# Interface mutations in a minibinder against the protein annotated as RNA signal recognition particle 4.5S RNA

The binder covered a mostly helical surface and an adjoining loop on the target, a protein annotated as "RNA signal recognition particle 4.5S RNA". This surface combined nonpolar side chains with acidic and basic ones.

Target sequence: MDYVDGFVLPIPADKLKAYCNMAKSAGDIWMEHGALAFRECVIDDATAQGMVSFPEMARASASEVVIFSYIVFKSREHRDEVNKRVMADARIKKNIEEFGELFDCKRMAYGGFKTLVDL

Starting sequence of the 92-residue minibinder: SFENSDGMTDEEIRKLKDKGIRLLKEYSKYIYDLTEEDLKRIRAILKFLIKHRDFLSGSERGFLLFMMMYVHNVMSTRGYSDEEIYEYFNGN

This is the structural model for those sequences.
């Protein structure tokens, strides 16, 4: 069954275009190394409907938007192999250094997910 | 030291931060050859940099994130358990 790395983070709303450009470059690198899918999504409907909202979970301010992203792999082992190749790719290190102000590890959630239901 | 920064001045922290970043950049050059001793040294540097992340530039914070993801991947591919990896990053 597929394996998914997931990301949730707030970014300043006025940095969304810069984020999108960096995410496209990073996503191309992941796909070249064998990821099955790469998605970068920005919040649109933040209505909580009596539930916890994504802006609340991410501690986003009024001037920030929430990013929800995921990368799909064949398995936990494939995820580790792809991520190994991506981390060794000089282009990814350069992307991170150029756009370091757009990433804040204090404010990013990251984790790996086993697929429980594959439809 | 990376293991004990209590009582250090801001200037001492900045100097040690610069050294920590340089050391991590050197370690990142040999992805497949990190020894167990290298991982121990990297752990101390990562904990120091995370503790003092307000002293990092934006690009240095990005590099710290990259190194945390890199080390996590190295440990996972070498068969460390999830508990061992968690303890590496979050334990004393």
């Amino acid at each position: 069954m597929d394996y998914v790395d997931g990301f949730v983070l707030p970014i300043p709303a006025d940095k969304l275009k810069a984020y999108c450009n960096m995410a496209k470059s990073a996503g191309d690198i992941w796909m070249e190394h064998g990821a099955l899918a790469f998605r970068e999504c920005v919040i649109d409907d933040a209505t909580a409907q009596g539930m916890v909202s994504f802006p609340e979970m991410a501690r986003a301010s009024a001037s920030e938007v929430v990013i929800f992203s995921y990368i799909v792999f064949k398995s936990r082992e494939h995820r580790d192999e792809v991520n190994k190749r991506v981390m060794a790719d000089a282009r990814i290190k350069k992307n991170i250094e150029e756009f370091g102000e757009l990433f804040d590890c204090k404010r990013m959630a990251y984790g790996g997910f086993k697929t429980l239901v594959d439809l | 030291s990376f293991e004990n920064s209590d009582g250090m001045t801001d200037e001492e922290i900045r100097k040690l931060k610069d050294k920590g970043i340089r050391l991590l950049k050197e370690y990142s050059k040999y992805i497949y050859d990190l020894t167990e001793e290298d991982l121990k040294r990297i752990r101390a540097i990562l904990k120091f940099l995370i503790k003092h992340r307000d002293f990092l530039s934006g690009s240095e914070r990005g590099f710290l994130l990259f190194m945390m993801m890199y080390v996590h991947n190295v440990m996972s591919t070498r068969g460390y358990s999830d508990e061992e990896i968690y303890e590496y990053f979050n334990g004393n």

Binder helix 3 made most of the initial contacts, running past target D80, M87, I96 and F103. Every structure and outcome below was computed, and binding was never tested experimentally. Each trial was compared with the working design, meaning the best variant up to that point.

## 1. R53Q and F66Y

The first trial paired R53Q in binder helix 2 with F66Y in helix 3. The arginine had rested against target K106, and the phenylalanine against target M87, K93 and I96. The variant was superior by the score and became the working design.

Both new residues kept those contacts, and binder Y66 added a hydrogen bond to the backbone of target M87, although binder S76 lost its bond to target R76. The added hydroxyl or the removal of a positive charge beside a lysine may have helped, but the trial did not separate them.

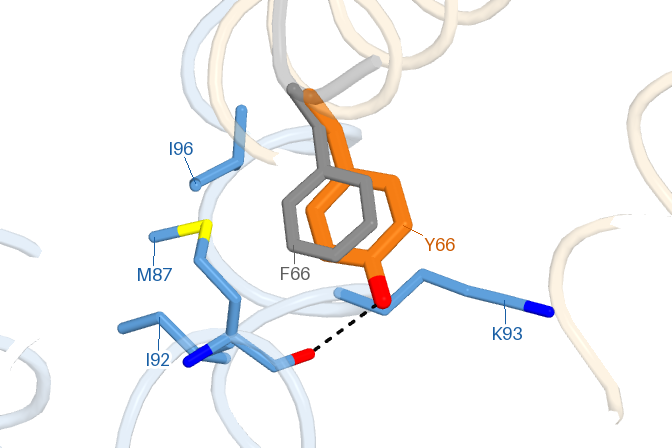
F66Y is shown with target M87, I92, K93 and I96, with the old side chain in gray, the new one in orange and target residues in blue. Only one of the repeated predictions is pictured each time, with dashes for its possible hydrogen bonds; only those that persist from model to model count as bonds in the text.

## 2. L65F

L65F enlarged a helix 3 leucine that touched target I96, F103 and M108. The score was essentially unchanged, and leucine stayed. The ring exchanged target I96 for F99 while keeping the other partners, and binder N73 lost contact with target N83. One nonpolar arrangement apparently served about as well as the other.

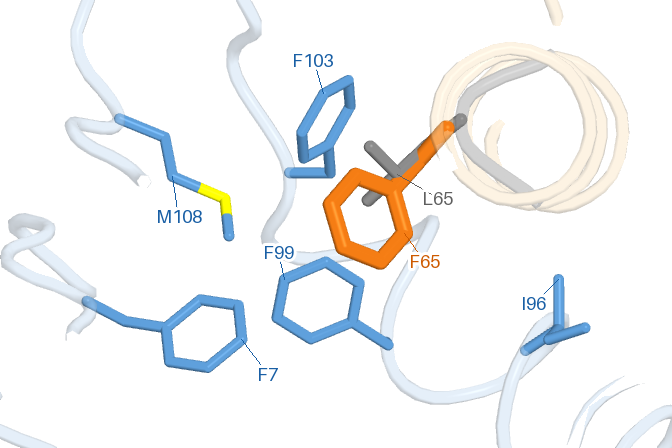
L65F is shown among target F7, I96, F99, F103 and M108.

## 3. M69W and S76H

M69W and S76H placed two rings on binder helix 3, where methionine had contacted target M87 and serine had hydrogen-bonded to target D80. By the score the pair was far inferior, and it was dropped. No reliable binding arrangement was predicted. Crowding by either larger side chain was plausible, but there were no contacts to confirm it.

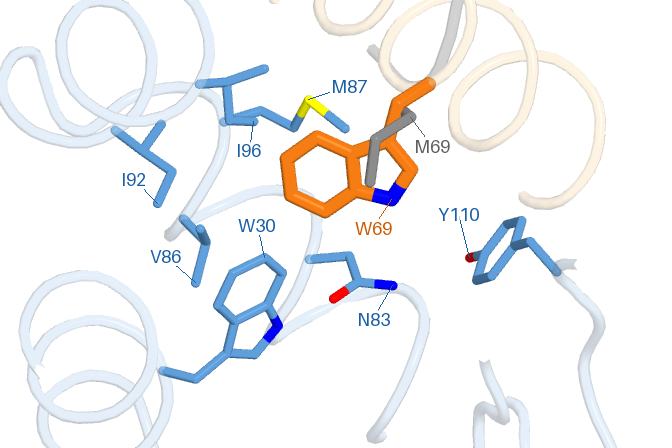
M69W appears with target W30, N83, V86, M87, I92, I96 and Y110.

## 4. Y32P and N73K

Y32P replaced a binder loop tyrosine lying against target K84. N73K replaced a helix 3 asparagine that hydrogen-bonded to the backbone of target D80 and touched target N83 and K84. This variant proved far inferior and was set aside.

The binder could not be placed on the target with confidence. Proline may have distorted the loop, or the new lysine may have sacrificed the hydrogen bond while bringing a like charge near target K84.

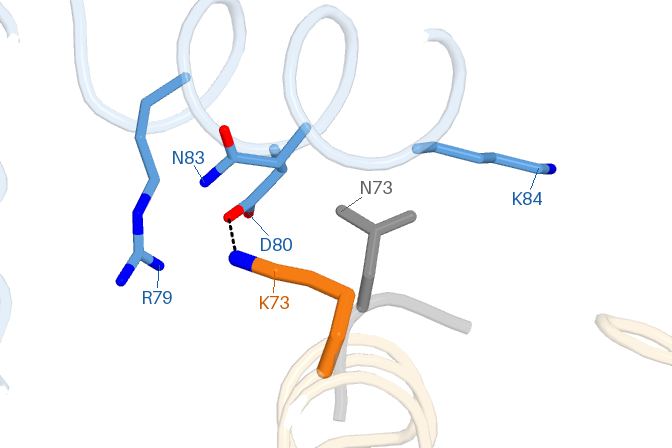
N73K is drawn beside target R79, D80, N83 and K84.

## 5. Y70S

Y70S removed a helix 3 ring that leaned on target M87. The mutation was superior by the score and was carried forward. Serine only grazed that methionine, so added contact did not explain the gain. A small residue here may have left more room for the helix to settle against the target.

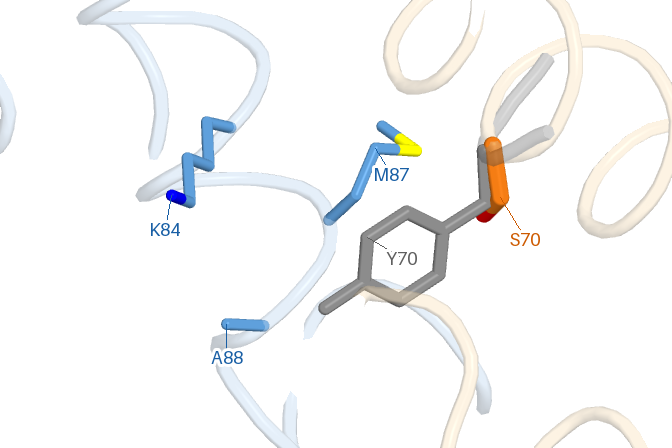
Y70S is shown near target K84, M87 and A88.

## 6. S59K

S59K lengthened a serine, early in binder helix 3, that had only marginal contact with target E97 and E101. The result was superior, and lysine joined the working design. It lay against target E97, while binder M69 gained contact with target I96. A long, positive side chain probably suited this acidic patch, although no salt bridge was seen.

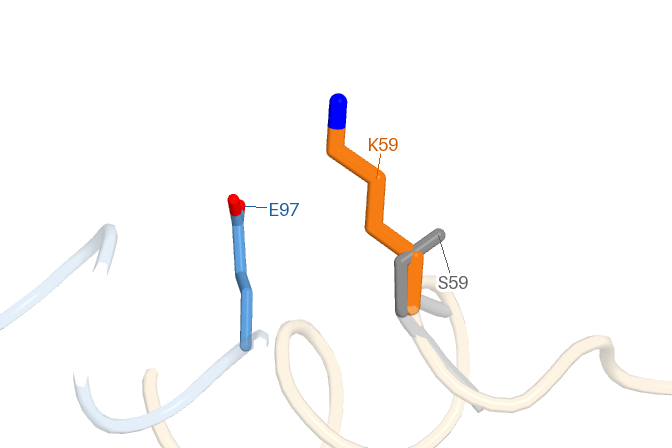
S59K is drawn next to target E97.

## 7. M69V

M69V shortened the helix 3 methionine that reached target W30, M87 and I96. Valine was inferior by the score and was not kept. Of those target residues it touched only M87, suggesting that a short, branched side chain could not span the patch as flexible methionine did.

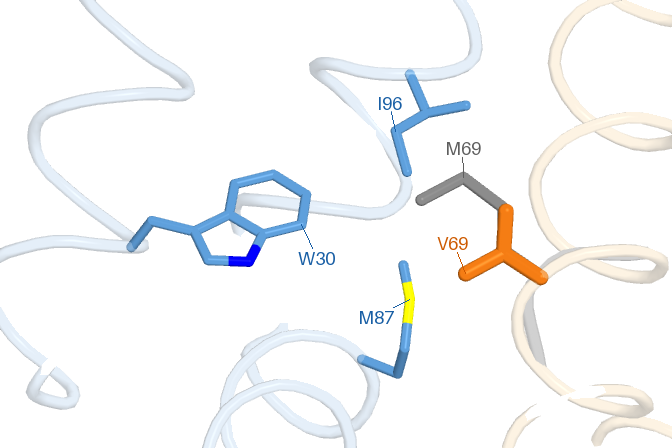
M69V appears with target W30, M87 and I96.

## 8. L65E and Y66D

L65E and Y66D introduced adjacent acids into binder helix 3. Leucine had contacted target I96 and F103, while tyrosine had touched target M87, K93 and I96 and bonded to the M87 backbone. The combination was far inferior and was discarded.

The prediction gave no dependable complex. Placing negative charges against a largely nonpolar surface probably carried a high cost in lost hydration, though each mutation's share was unknown.

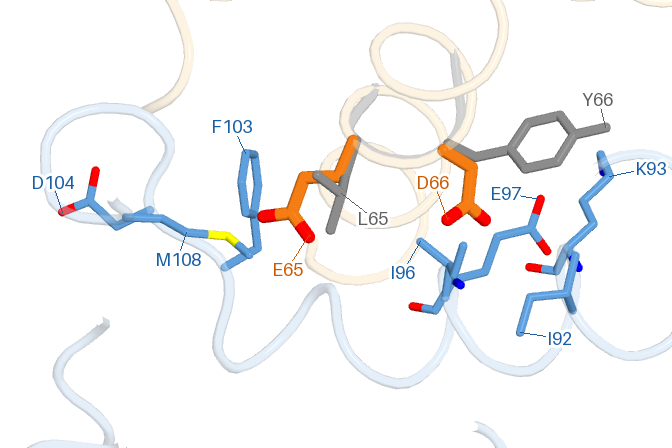
L65E and Y66D are overlaid on the earlier design's pose, with target I92, K93, I96, E97, F103, D104 and M108.

## 9. S70N

S70N put an amide in place of the helix 3 serine that skimmed target M87. By the score asparagine was far inferior, so serine remained.

The new side chain lay against target M87, and the hydrogen bond from binder N73 moved from the backbone of target D80 to that of N83. Binder Q53 and R61 lost their bonds to the backbones of target C105 and F103, respectively. As with tyrosine, fuller contact here accompanied a poorer result, perhaps because it altered how the helix sat.

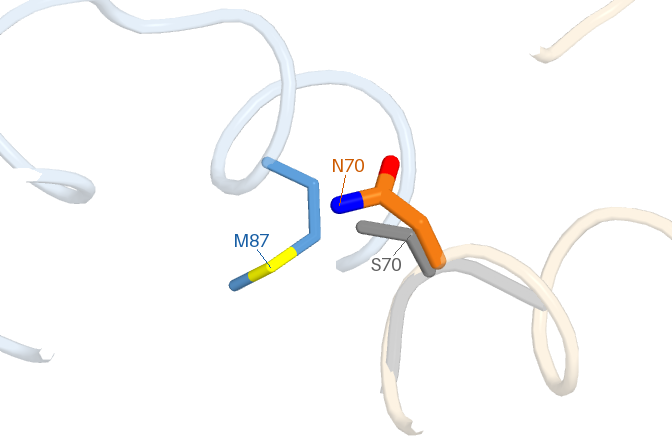
S70N is shown beside target M87.

## 10. Y66A

Y66A removed the helix 3 ring that contacted target M87, K93 and I96, along with the hydroxyl bonded to the M87 backbone. Alanine was far inferior to the working design and was rejected. It touched only target I96, and binder I50, F63 and L65 lost contact with target C105, K93 and I96, respectively. The ring therefore seemed to support packing well beyond its own site.

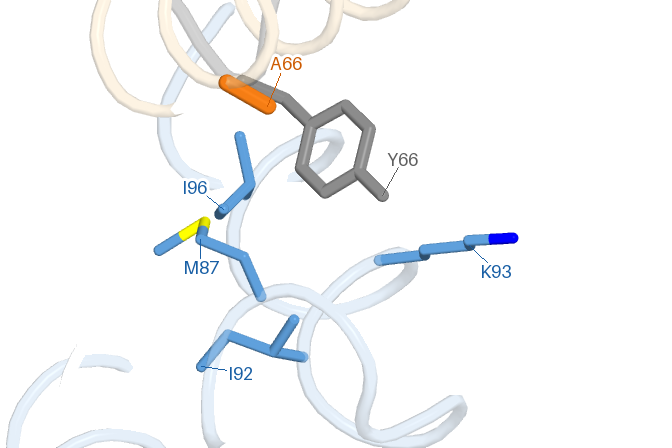
Y66A is drawn with target M87, I92, K93 and I96.

## 11. G58T

G58T added a side chain early in binder helix 3, where glycine had lightly brushed target E97, G100 and E101. The variant scored as inferior, and glycine was retained. Threonine pressed against target G100 and E101, while binder M69 lost target I96. The extra bulk may have hindered the close approach that glycine allowed.

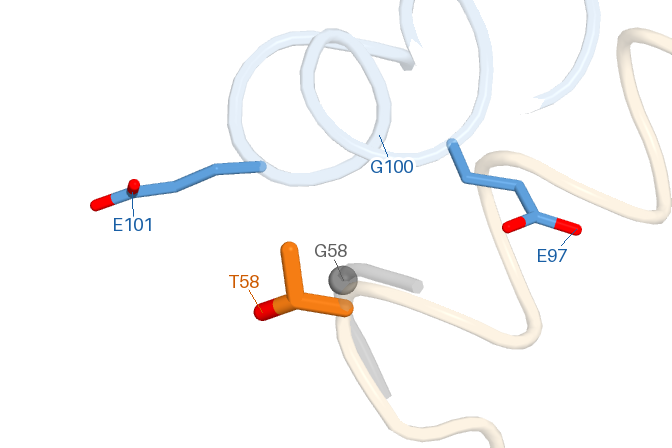
G58T appears near target E97, G100 and E101.

## 12. S76E

S76E replaced the helix 3 serine that hydrogen-bonded to target D80. The mutation was inferior by the score and was not adopted.

Glutamate formed a salt bridge with target R79 but sat close to the negative charge of target D80. Binder Y32 and K59 lost contact with target K84 and E97, and binder Q53 lost its bond to the target C105 backbone. Repulsion and these losses probably outweighed the new ion pair.

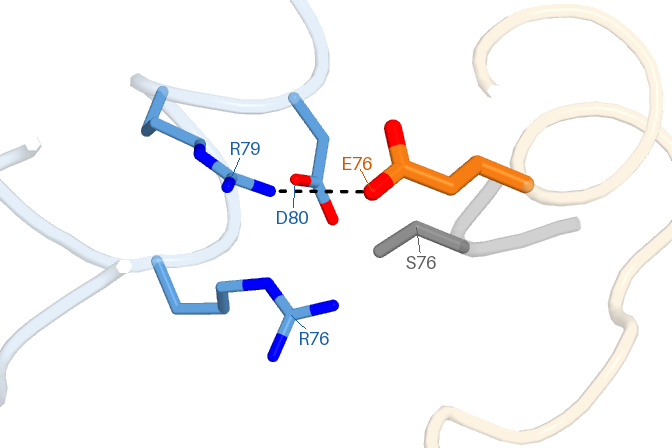
Binder mutation S76E is shown with target R76, R79 and D80.

## 13. Y66D

Y66D, this time alone, replaced the helix 3 tyrosine that bonded to the target M87 backbone and lay against target M87, K93 and I96. Aspartate was inferior, leaving tyrosine in place.

It made a salt bridge with target K93 but gave up the ring's contacts. Binder R61 lost its bond to the target F103 backbone, and binder F63 and M69 separated from target K93 and W30. Charge pairing may have made the loss milder than with alanine, without replacing aromatic packing.

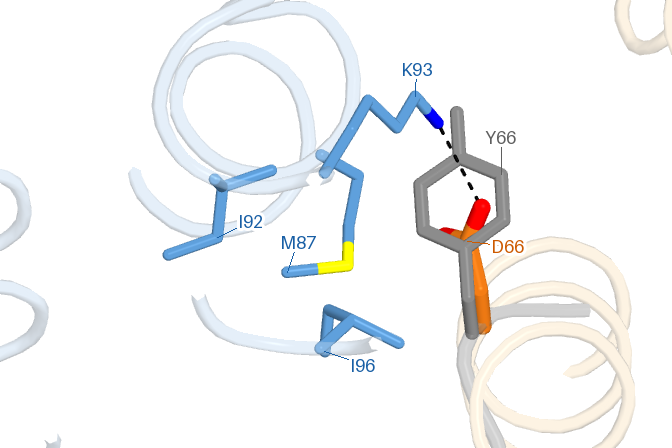
Y66D is shown among target M87, I92, K93 and I96.

## 14. G58N

G58N returned to the helix 3 glycine that sat just within reach of target E97, G100 and E101. The score placed this variant as far inferior, and it was dropped.

Asparagine contacted target E101. Binder L65, N73 and T77 gained contacts with target G100, M87 and K84, respectively, but binder Y32 and K59 lost target K84 and E97, and binder R61 lost its bond to the target G100 backbone. Together with the threonine result, this suggested that added bulk here displaced the binder.

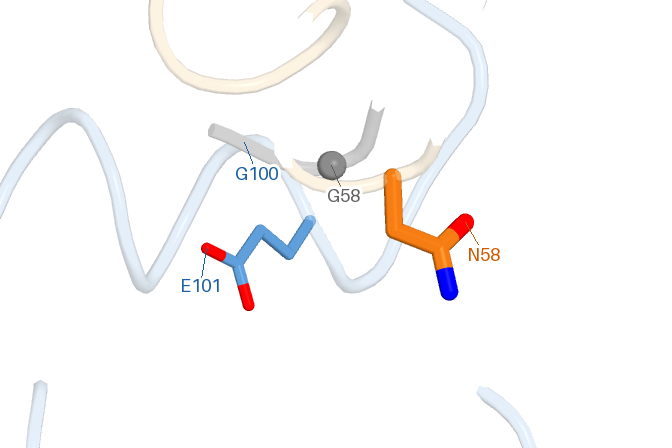
G58N is drawn beside target G100 and E101.

## 15. I50Y and N73Q

I50Y enlarged a helix 2 residue touching target C105. N73Q lengthened the helix 3 asparagine that bonded to the target D80 backbone and contacted target N83 and K84. Together they were inferior by the score, and neither was kept.

Tyrosine reached target C105 and K106, while glutamine touched target K84 and M87 without the hydrogen bond. Binder Y32, K59 and R61 lost the same interactions as in trial 14. The longer amide may have fitted poorly, but the tyrosine could also have been responsible.

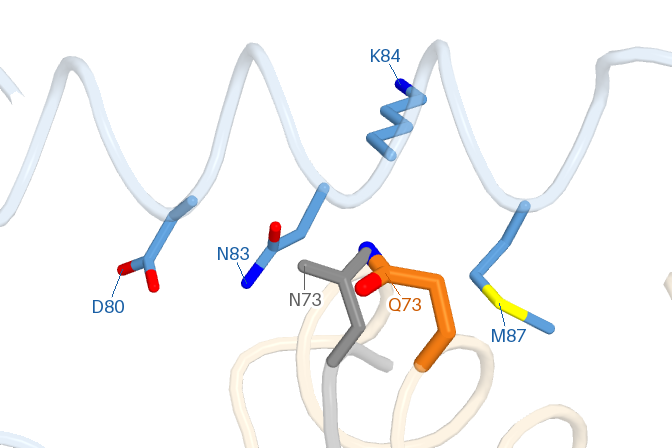
N73Q appears with target D80, N83, K84 and M87.

## 16. L65I and M69R

L65I and M69R altered two nonpolar residues in binder helix 3. Leucine had touched target I96 and F103, and methionine target W30, M87 and I96. The variant was far inferior, and the working design stood.

Isoleucine contacted target F103, C105 and M108, and arginine reached target F7, M87 and Y110. Binder S76 gained a hydrogen bond to target R76, but binder I50 lost target C105 and binder R61 lost its bond to the target F103 backbone. A charge in nonpolar surroundings was a likely cost, though the branched isoleucine may have contributed.

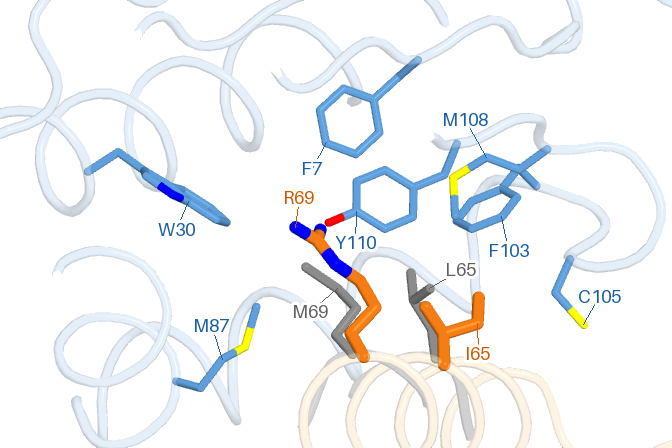
L65I and M69R are shown with target F7, W30, M87, F103, C105, M108 and Y110.

## 17. S28E

S28E changed a helix 1 serine that had no consistent target contact in the working design. Glutamate was superior by the score and was carried forward. It lay against target K93 and formed a salt bridge with it, although binder M69 lost target I96. Unlike Y66D, this mutation paired with the lysine while leaving the tyrosine in place, which probably explained the benefit.

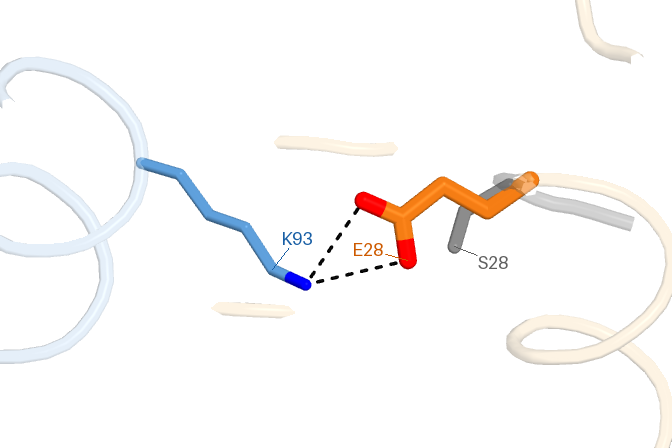
S28E is drawn next to target K93.

## 18. I85L

I85L exchanged a helix 4 isoleucine, which lacked any persistent target contact, for its isomer. The two were about level by the score, and isoleucine stayed. Leucine made only glancing contact with target R76, apparently too little to matter.

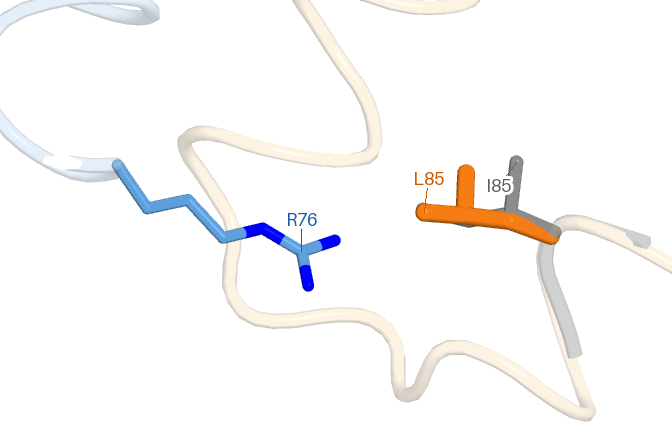
I85L is shown near target R76.

## The final design and what the target favored

The best design came from trial 17 and carried S28E, R53Q, S59K, F66Y and Y70S. It was far superior to the starting design by the score, and its interface was predicted with confidence.

Final sequence: SFENSDGMTDEEIRKLKDKGIRLLKEYEKYIYDLTEEDLKRIRAILKFLIKHQDFLSGKERGFLLYMMMSVHNVMSTRGYSDEEIYEYFNGN

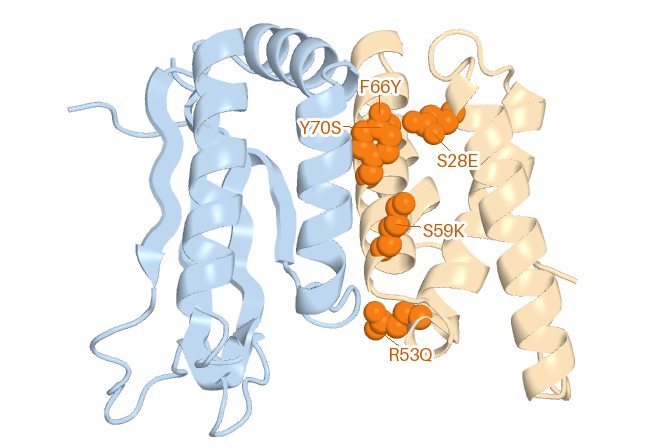
The whole final complex is shown with the target in pale blue, the binder in pale orange and side chains that differ from the start as orange spheres.

The predictions favored a nonpolar core on binder helix 3, covering target W30, M87, I96, F99 and F103. Tyrosine was preferred at binder position 66, where it supplied both a ring and a backbone hydrogen bond. Position 69 did best with long, flexible methionine, while position 65 accepted leucine or phenylalanine.

Around this core, the predictions favored complementary charges, with binder E28 at target K93 and binder K59 at target E97. Short, neutral binder residues N73 and S76 hydrogen-bonded to target D80, and binder Q53 and R61 bonded to the target loop from F103 to C105, although positions 53, 61 and 73 were never varied alone. Small residues fared best at binder positions 58 (glycine) and 70 (serine).

The predictions argued against enlarging those two small residues, removing the ring at binder position 66, shortening binder M69 or placing an acid beside target D80. Charged residues in the core also fared poorly, though at positions 65 and 69 they were tried only in pairs. A new contact or salt bridge was generally not favored when several established interactions were lost in exchange.